Side-chain changes in a minibinder against Q9YDZ1

The surface that this binder covers on its target, the protein with UniProt accession Q9YDZ1, is made of a loop and neighbouring helices. It mixes charged side chains with nonpolar ones, among them a phenylalanine, a proline, a leucine and an isoleucine. All structures and binding effects here are computed rather than measured, and they may be mistaken.

Target sequence: MVQGLPGEFEDYLYRVIASLYRYAERLVVVDYPSSPTRRSIDLIVSLPGSRVVLIKAIYDASLISKKEVEELSAVANSLGVSAVIIAERMGREDLLTGVVYDRYGVNMVNLETFENFVSGREEVYVTRYKDIYTVSISSEKLREKRLEKGLSLGHLAYMLKTSRKSIYEYERGVMSPSVEKAEKLVDILGEEILEPIDILTSPRKPVSKRDFDKPEEALVGEKLLELGFKVSHAKRTVVDLVAGRSGEEGVGSRIMIVVKRSREGRERMMSRIMKGVKMGSILSSSLYAVVNREEKSLIKDIDYTKTIVKDVREFINDVSRGRVEENEE

Starting binder sequence: SPEELEEAIERIHEATRIVMRAAERETQGRLEEAMEKYREAVRILEEVLKELEKVLPRIDSEEEREYVENVIEFLREFIELYLEFVEELEKQRGE

Folding the sequences together gives this model.
Amino acid sequence: MVQGLPGEFEDYLYRVIASLYRYAERLVVVDYPSSPTRRSIDLIVSLPGSRVVLIKAIYDASLISKKEVEELSAVANSLGVSAVIIAERMGREDLLTGVVYDRYGVNMVNLETFENFVSGREEVYVTRYKDIYTVSISSEKLREKRLEKGLSLGHLAYMLKTSRKSIYEYERGVMSPSVEKAEKLVDILGEEILEPIDILTSPRKPVSKRDFDKPEEALVGEKLLELGFKVSHAKRTVVDLVAGRSGEEGVGSRIMIVVKRSREGRERMMSRIMKGVKMGSILSSSLYAVVNREEKSLIKDIDYTKTIVKDVREFINDVSRGRVEENEE
Amino acid sequence: SPEELEEAIERIHEATRIVMRAAERETQGRLEEAMEKYREAVRILEEVLKELEKVLPRIDSEEEREYVENVIEFLREFIELYLEFVEELEKQRGE
């Protein structure tokens, strides 16, 4: 669906924001870089139950690359939060309401599906993988209900016009039935065999990357890794590094870092810092700005209660003293 | 080759860890130990820089070439910074 004249991407993003505003406890827009197809994250929302979700919102998901989605996944994994793509189509195909798609290991749903899920109006049961729609079922309840009805694997297979092997695989959780087979299973065994999908789980297979663009980032990242953080380097969002660590009591620490870039002017650096502060507030994350010693005076007009400004040596010493148990003797 | 680039990156990480140790020694007032570690890191980075400069003309992929060029530029900046740290510490010792 086309939304309007200029900025078709911005029109869709605003549609997503307007829809989610009613359900989110907090919502932060990430509008850096300025090009929507080059950003990994468009929104961060806090939902009831302390669920923080990183959102990529794009009308046609074929326009985002694997690199943007992998960065979204890596950042979410390092911060210990969920990630989702909200889109209306994938190339030639419209996304169906009530269906979870996969885009490079990240769950993808249309806006109506997301809205119905977070509002509690509807559960989601259907996944699309390539050209096959499958239904999420509980292997345990499937077997339980089959046995209650006195049906052998063969009898159930006969009723579904499928193989014994298929029923066996459903009951082992190795395979999910097609929509057609699932409808027949529900008719025979009841709806209790259906298992809702939580579309807001962690990314499927977190990718741990040590992709250092600059020596300063490499040094900072390595120090955080030594301290037990999960670390992701980012190229397609406001901050250059994110790091997260689980705490003993379930509450961890999160750190986000903006590193001054070689040819970056004061105004651009300040803009990224201010946007990073907003990201940090919803993520309950500290924000560091890493600059060389001579350049600290260029960023005088920031709110030091929300941003910690260091050179690399100061960063190493500050992090070592602050919040870390002894790691070596 | 991919193996050569991977080895270079591992050496850069090694130098990075050494610099973290140097910064810790400096904070503790152990200036001679800090200078020794900064110099060690510089030697490693200089070796990596030489290796990457030799590999650069043999890289066919434009994307990989650009990445290596960026790493080379950053290595020069980092080496310069660390040599400045050594010079600063030498002046402190001489006083």

The 95-residue minibinder meets the target with its first and third helices. Helix 1 runs from the target's loop at F212, across L219 and E222, to R313, I316 and N317. Helix 3 lies alongside, touching target D213, P215 and R313. Each round is compared with the baseline, the best design up to that point.

Would A23E, in binder helix 1, disrupt binding to the target? Yes, binding is predicted to suffer. The original alanine rests against target I316, whereas the glutamate variant cannot be placed on the target with any certainty. A charged group is plausibly unwelcome beside that nonpolar side chain, although there are no reliable new contacts to confirm this. The starting design remains the baseline.

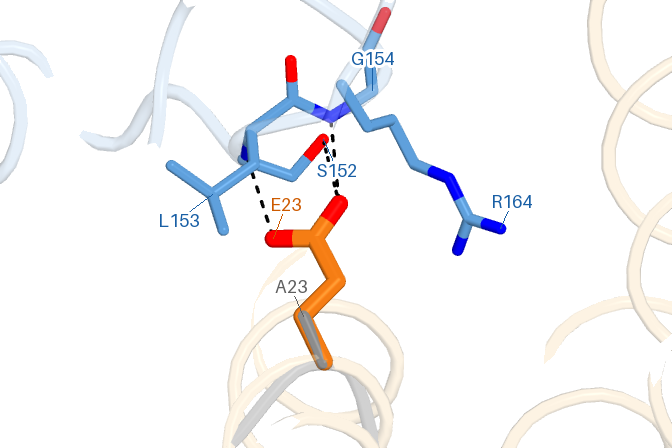
A23E is shown with the old binder laid onto the new pose, the old side chain in gray, the new one in orange, and target S152, L153, G154 and R164 in blue. Only one of the repeated predictions is pictured each time, with dashes for its possible hydrogen bonds; the text goes by what most predictions agree on, which may be fewer bonds.

What is the expected outcome of A23V relative to the baseline? Binding is likely much improved. Valine keeps the contact with target I316 and also reaches R313. Its two extra methyl groups probably fill space that alanine leaves open, adding nonpolar contact without burying a charge. A23V is carried forward.

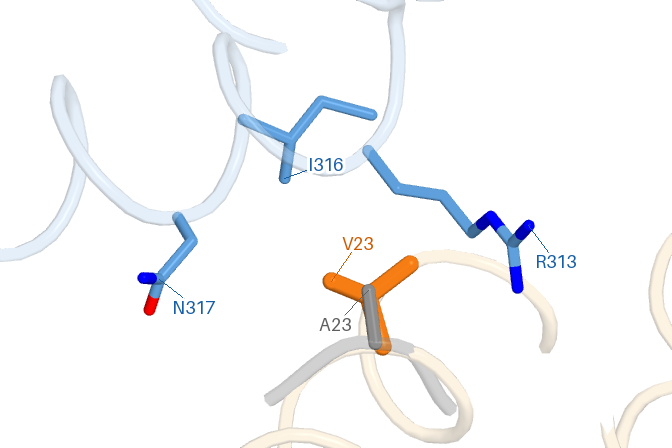
A23V is shown with target R313, I316 and N317.

True or false: would E26M, in helix 1, cost the binder some of its binding? True, a large loss is predicted. Binder E26 lies against target R313 and forms a salt bridge with it, while the methionine variant has no dependable docked position. Losing the charge pair may contribute, but without a trustworthy structure that cannot be separated from a problem peculiar to methionine. The baseline keeps E26.

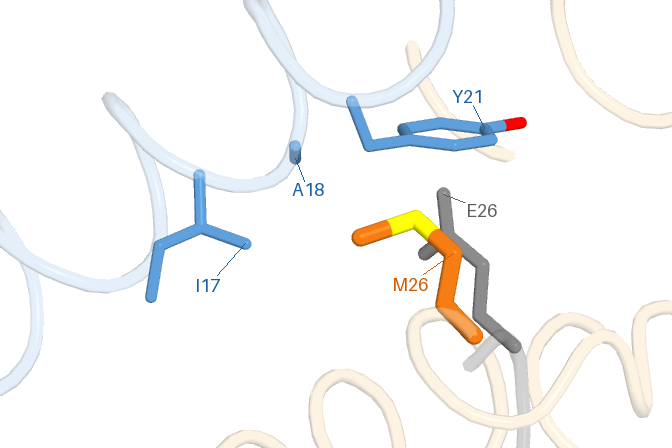
E26M is shown with target I17, A18 and Y21, with the old binder laid onto the new pose.

Should one expect M20T, in helix 1, to leave binding intact or alter it? It is predicted to leave it intact. Methionine lies against target L219, K223 and I316, while the shorter threonine only grazes L219, E222, K223 and E226. Elsewhere, binder E10 gains a salt bridge to target R210, and binder E88 loses one to target R293. Gains and losses may cancel, or the long methionine may contribute little to begin with. The change is not kept.

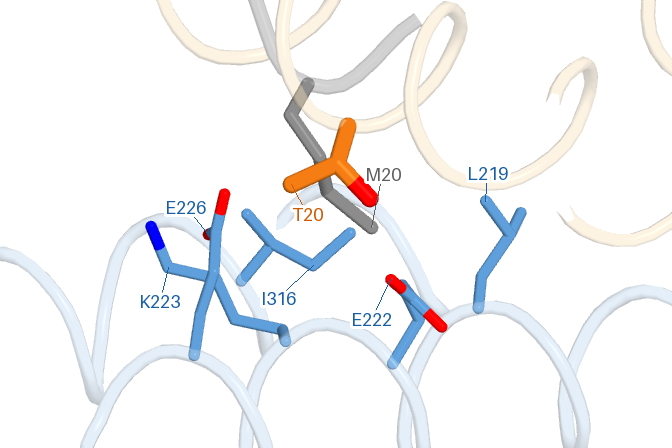
M20T is shown with target L219, E222, K223, E226 and I316.

Would one anticipate the M20V variant to bind less well than the baseline? No, much better binding is predicted. Of methionine's target partners, valine gives up L219 and K223 and retains I316. Binder T16 now meets target A218, binder H13 hydrogen-bonds to the backbone of target K209, and binder E6 pairs with target R210.

A compact side chain may let the helix settle better along the surface. Valine has nearly the shape of threonine, with a methyl in place of the hydroxyl, so its advantage plausibly comes from being small while still offering a nonpolar face to I316. M20V joins A23V in the baseline.

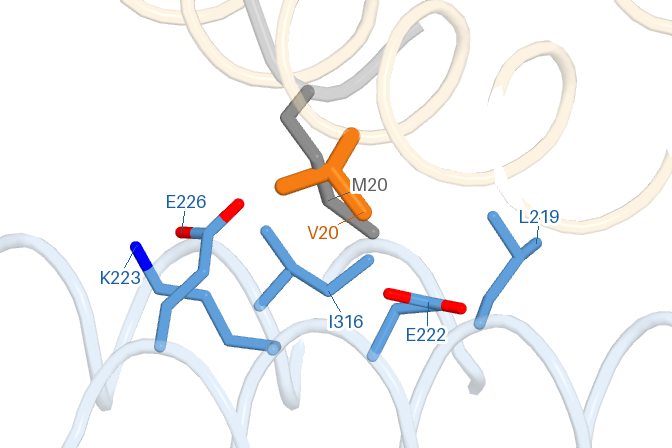
M20V is shown with target L219, E222, K223, E226 and I316.

What does T16V, in helix 1, do to the strength of the complex? Nothing notable is predicted. Valine touches target A218, L219 and E222 just as threonine does, which suggests that the hydroxyl is dispensable here. Binder F74 gains contact around target P215 and binder E64 loses a salt bridge to target R210, with no evident net effect. T16 stays.

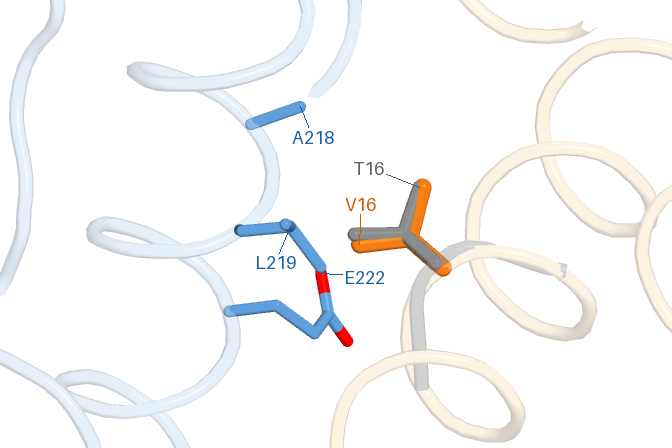
T16V is shown with target A218, L219 and E222.

Would T16L disrupt binding to the target? No, modelled binding looks undisturbed. Leucine keeps threonine's contacts with target A218 and E222 but lets go of L219, while binder V20 picks up target K223. The site seems to accommodate a somewhat longer aliphatic side chain without rewarding it. The baseline is unchanged.

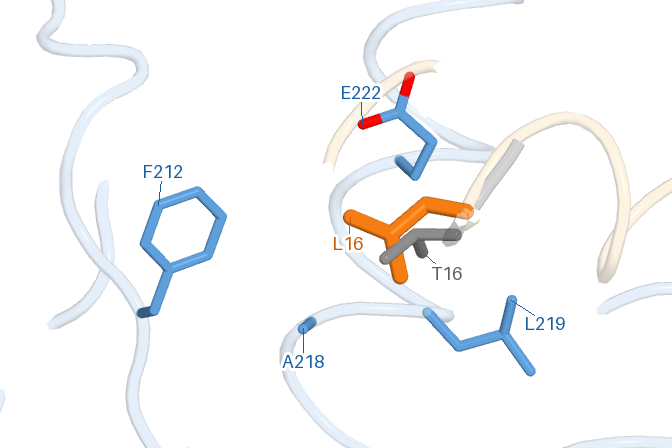
T16L is shown with target F212, A218, L219 and E222.

How is T16Y expected to compare with the baseline? Binding is likely to be severely impaired. Tyrosine touches target A218 and E222, loses L219 and extends to F212. Meanwhile, the salt bridge from binder E6 to target R210 disappears, as does a hydrogen bond from binder H13 to target E222. Since valine and leucine are tolerated, a reasonable inference is that the rigid ring is too bulky and shifts the helix. The change is dropped.

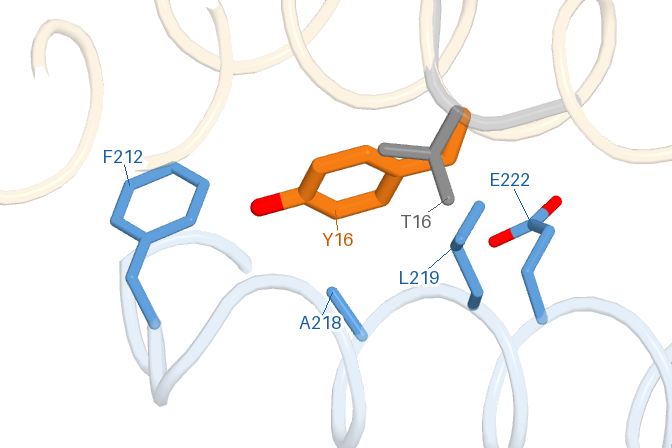
T16Y is shown with target F212, A218, L219 and E222.

Is it true or false that Y82V, in helix 3, would cost the binder some binding? False, it is predicted to gain. Tyrosine sits against target P215 and L219, whereas valine makes no lasting contact with the target. Binder F74 gains target K214 and P215, and binder Y67 gains target K209, although the hydrogen bonds of binder H13 and the salt bridge of binder E6 are lost.

Valine's own contacts do not explain the improvement. Removing the large ring may allow other parts of helix 3 to sit more comfortably. Y82V is carried forward with A23V and M20V.

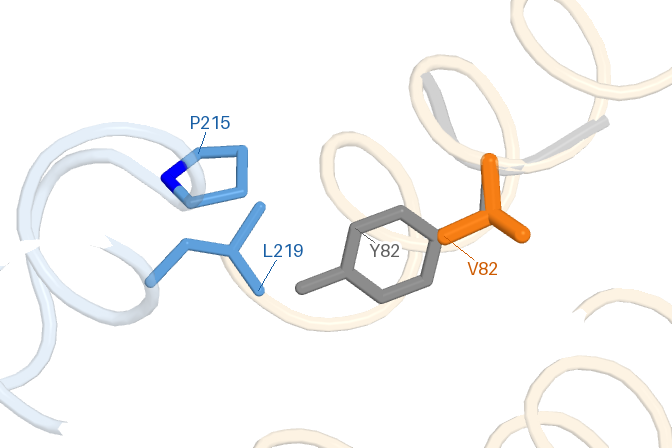
Y82V is shown with target P215 and L219.

Should one expect H13F and V20Q together, both in helix 1, to preserve binding or alter it? They are predicted to preserve it. Histidine only brushes target R210, F212 and E222, and phenylalanine meets them more fully. Glutamine gives up valine's contact with target I316, keeps E222, adds K223 and hydrogen-bonds to the backbone of L219. Both changes could be neutral, or one could offset the other. Neither is kept.

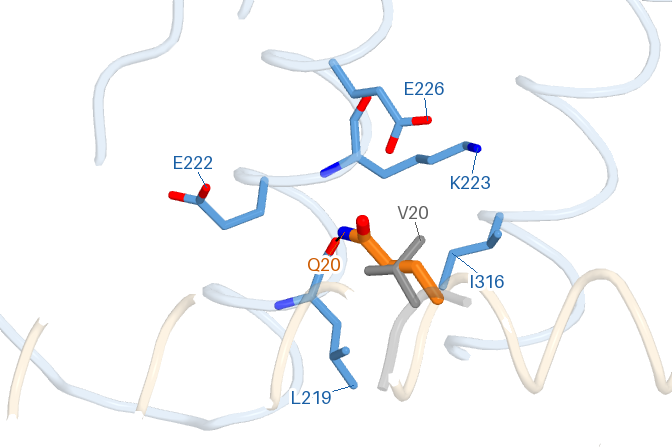
V20Q is shown with target L219, E222, K223, E226 and I316.

Would one anticipate a variant with V19N in helix 1 and F74D in helix 3 to bind less well than the baseline? Yes, far weaker binding is expected. Valine rests on target L219, which the polar asparagine scarcely reaches. Phenylalanine spreads over target F212, D213, K214, P215 and A218. Aspartate still touches F212 and D213 and forms a salt bridge with K214, but it loses P215 and A218 and brings a negative charge close to D213.

Lost nonpolar contact and charge repulsion probably outweigh the new salt bridge, though the blame cannot be divided between the two changes. Both are dropped.

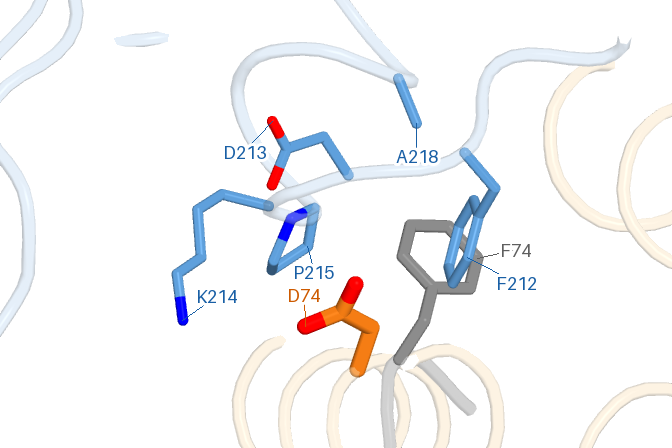
F74D is shown with target F212, D213, K214, P215 and A218.

What do E26W in helix 1 and E77Y in helix 3 do to the strength of the complex? Nothing notable, by prediction. Tyrosine touches target P215 as the glutamate does. Tryptophan trades the salt bridge with target R313 for packing against it, and binder E88 loses its bridge to R313 as well. An aromatic ring can lie favorably against arginine, which may be why this variant holds up where E26M does not, although compensation by E77Y is also possible. The baseline keeps both glutamates.

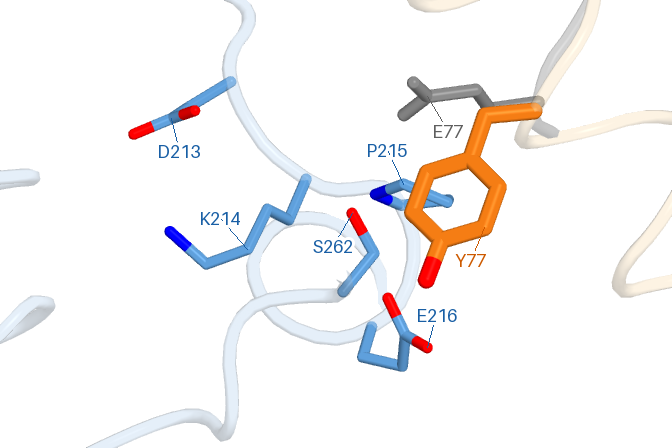
E77Y is shown with target D213, K214, P215, E216 and S262.

Would V23W disrupt binding to the target? Yes, weaker binding is predicted. Tryptophan retains valine's contacts with target R313 and I316, and adds hydrogen bonds to N317 and the backbone of R313. However, binder V20 comes away from target I316, and binder T27 from target N317. The large ring seems to make its contacts at the expense of its neighbours on helix 1. V23 stays.

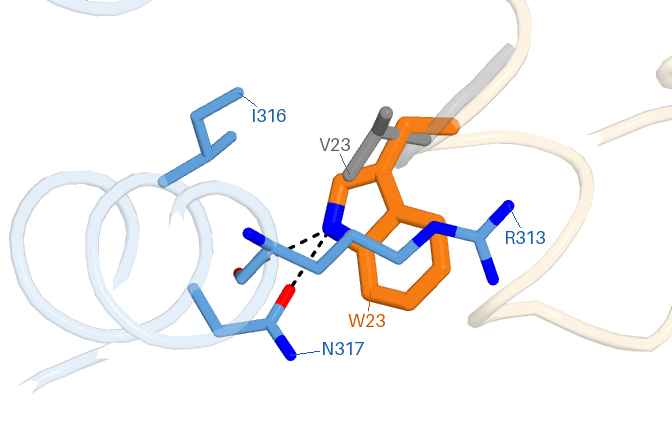
V23W is shown with target R313, I316 and N317.

What is the expected outcome of T27L, in helix 1, relative to the baseline? Binding is likely comparable. Both side chains lie against target N317, and binder E26 gains some packing against target R313. A polar partner such as asparagine may offer little reward for extra nonpolar surface. The change is not adopted.

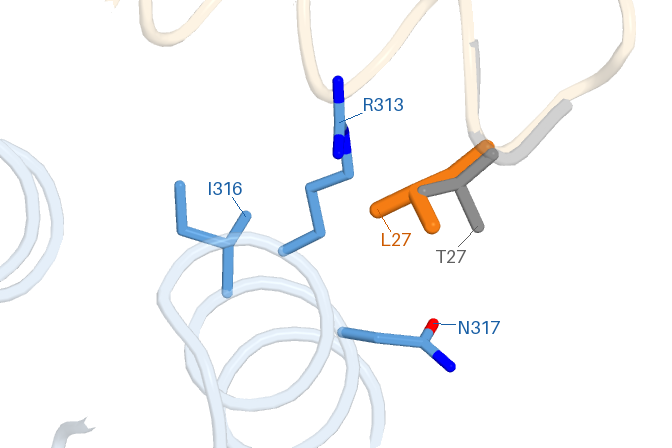
T27L is shown with target R313, I316 and N317.

The best design of the series carries M20V, A23V and Y82V, and it is predicted to bind far better than the start, with a confidently modelled interface.

Its sequence is: SPEELEEAIERIHEATRIVVRAVERETQGRLEEAMEKYREAVRILEEVLKELEKVLPRIDSEEEREYVENVIEFLREFIELVLEFVEELEKQRGE

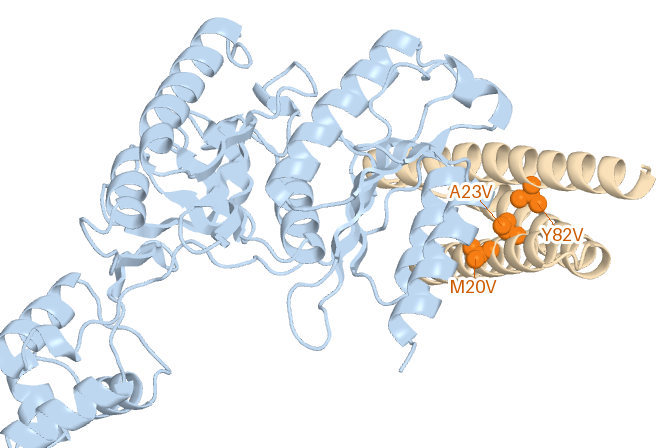
The whole final complex is shown with the target in pale blue, the binder in pale orange, and the side chains that differ from the start as orange spheres.

Against this target, the predictions favor compact nonpolar side chains at binder positions 20 and 23, where valines meet target I316. They also favor valine over tyrosine at binder position 82, even without a direct contact. Binder V19 and F78 cover target L219, and binder F74 spreads over the loop around target F212. V19 and F74 appear best left nonpolar, though they are tested only as a pair.

Around these contacts, binder R21 pairs with target E226, binder E24 with target K223, and binder E26 and E88 with target R313. Glutamate suits binder position 26, with tryptophan tolerated alongside E77Y. Binder position 16 accepts threonine, valine or leucine, and position 27 accepts threonine or leucine. The predictions argue against tyrosine at 16, glutamate or tryptophan at 23, methionine at 26, and asparagine at 19 combined with aspartate at 74. Overall, they favor side chains that fit without displacing their neighbours, even when a larger one would touch more of the target.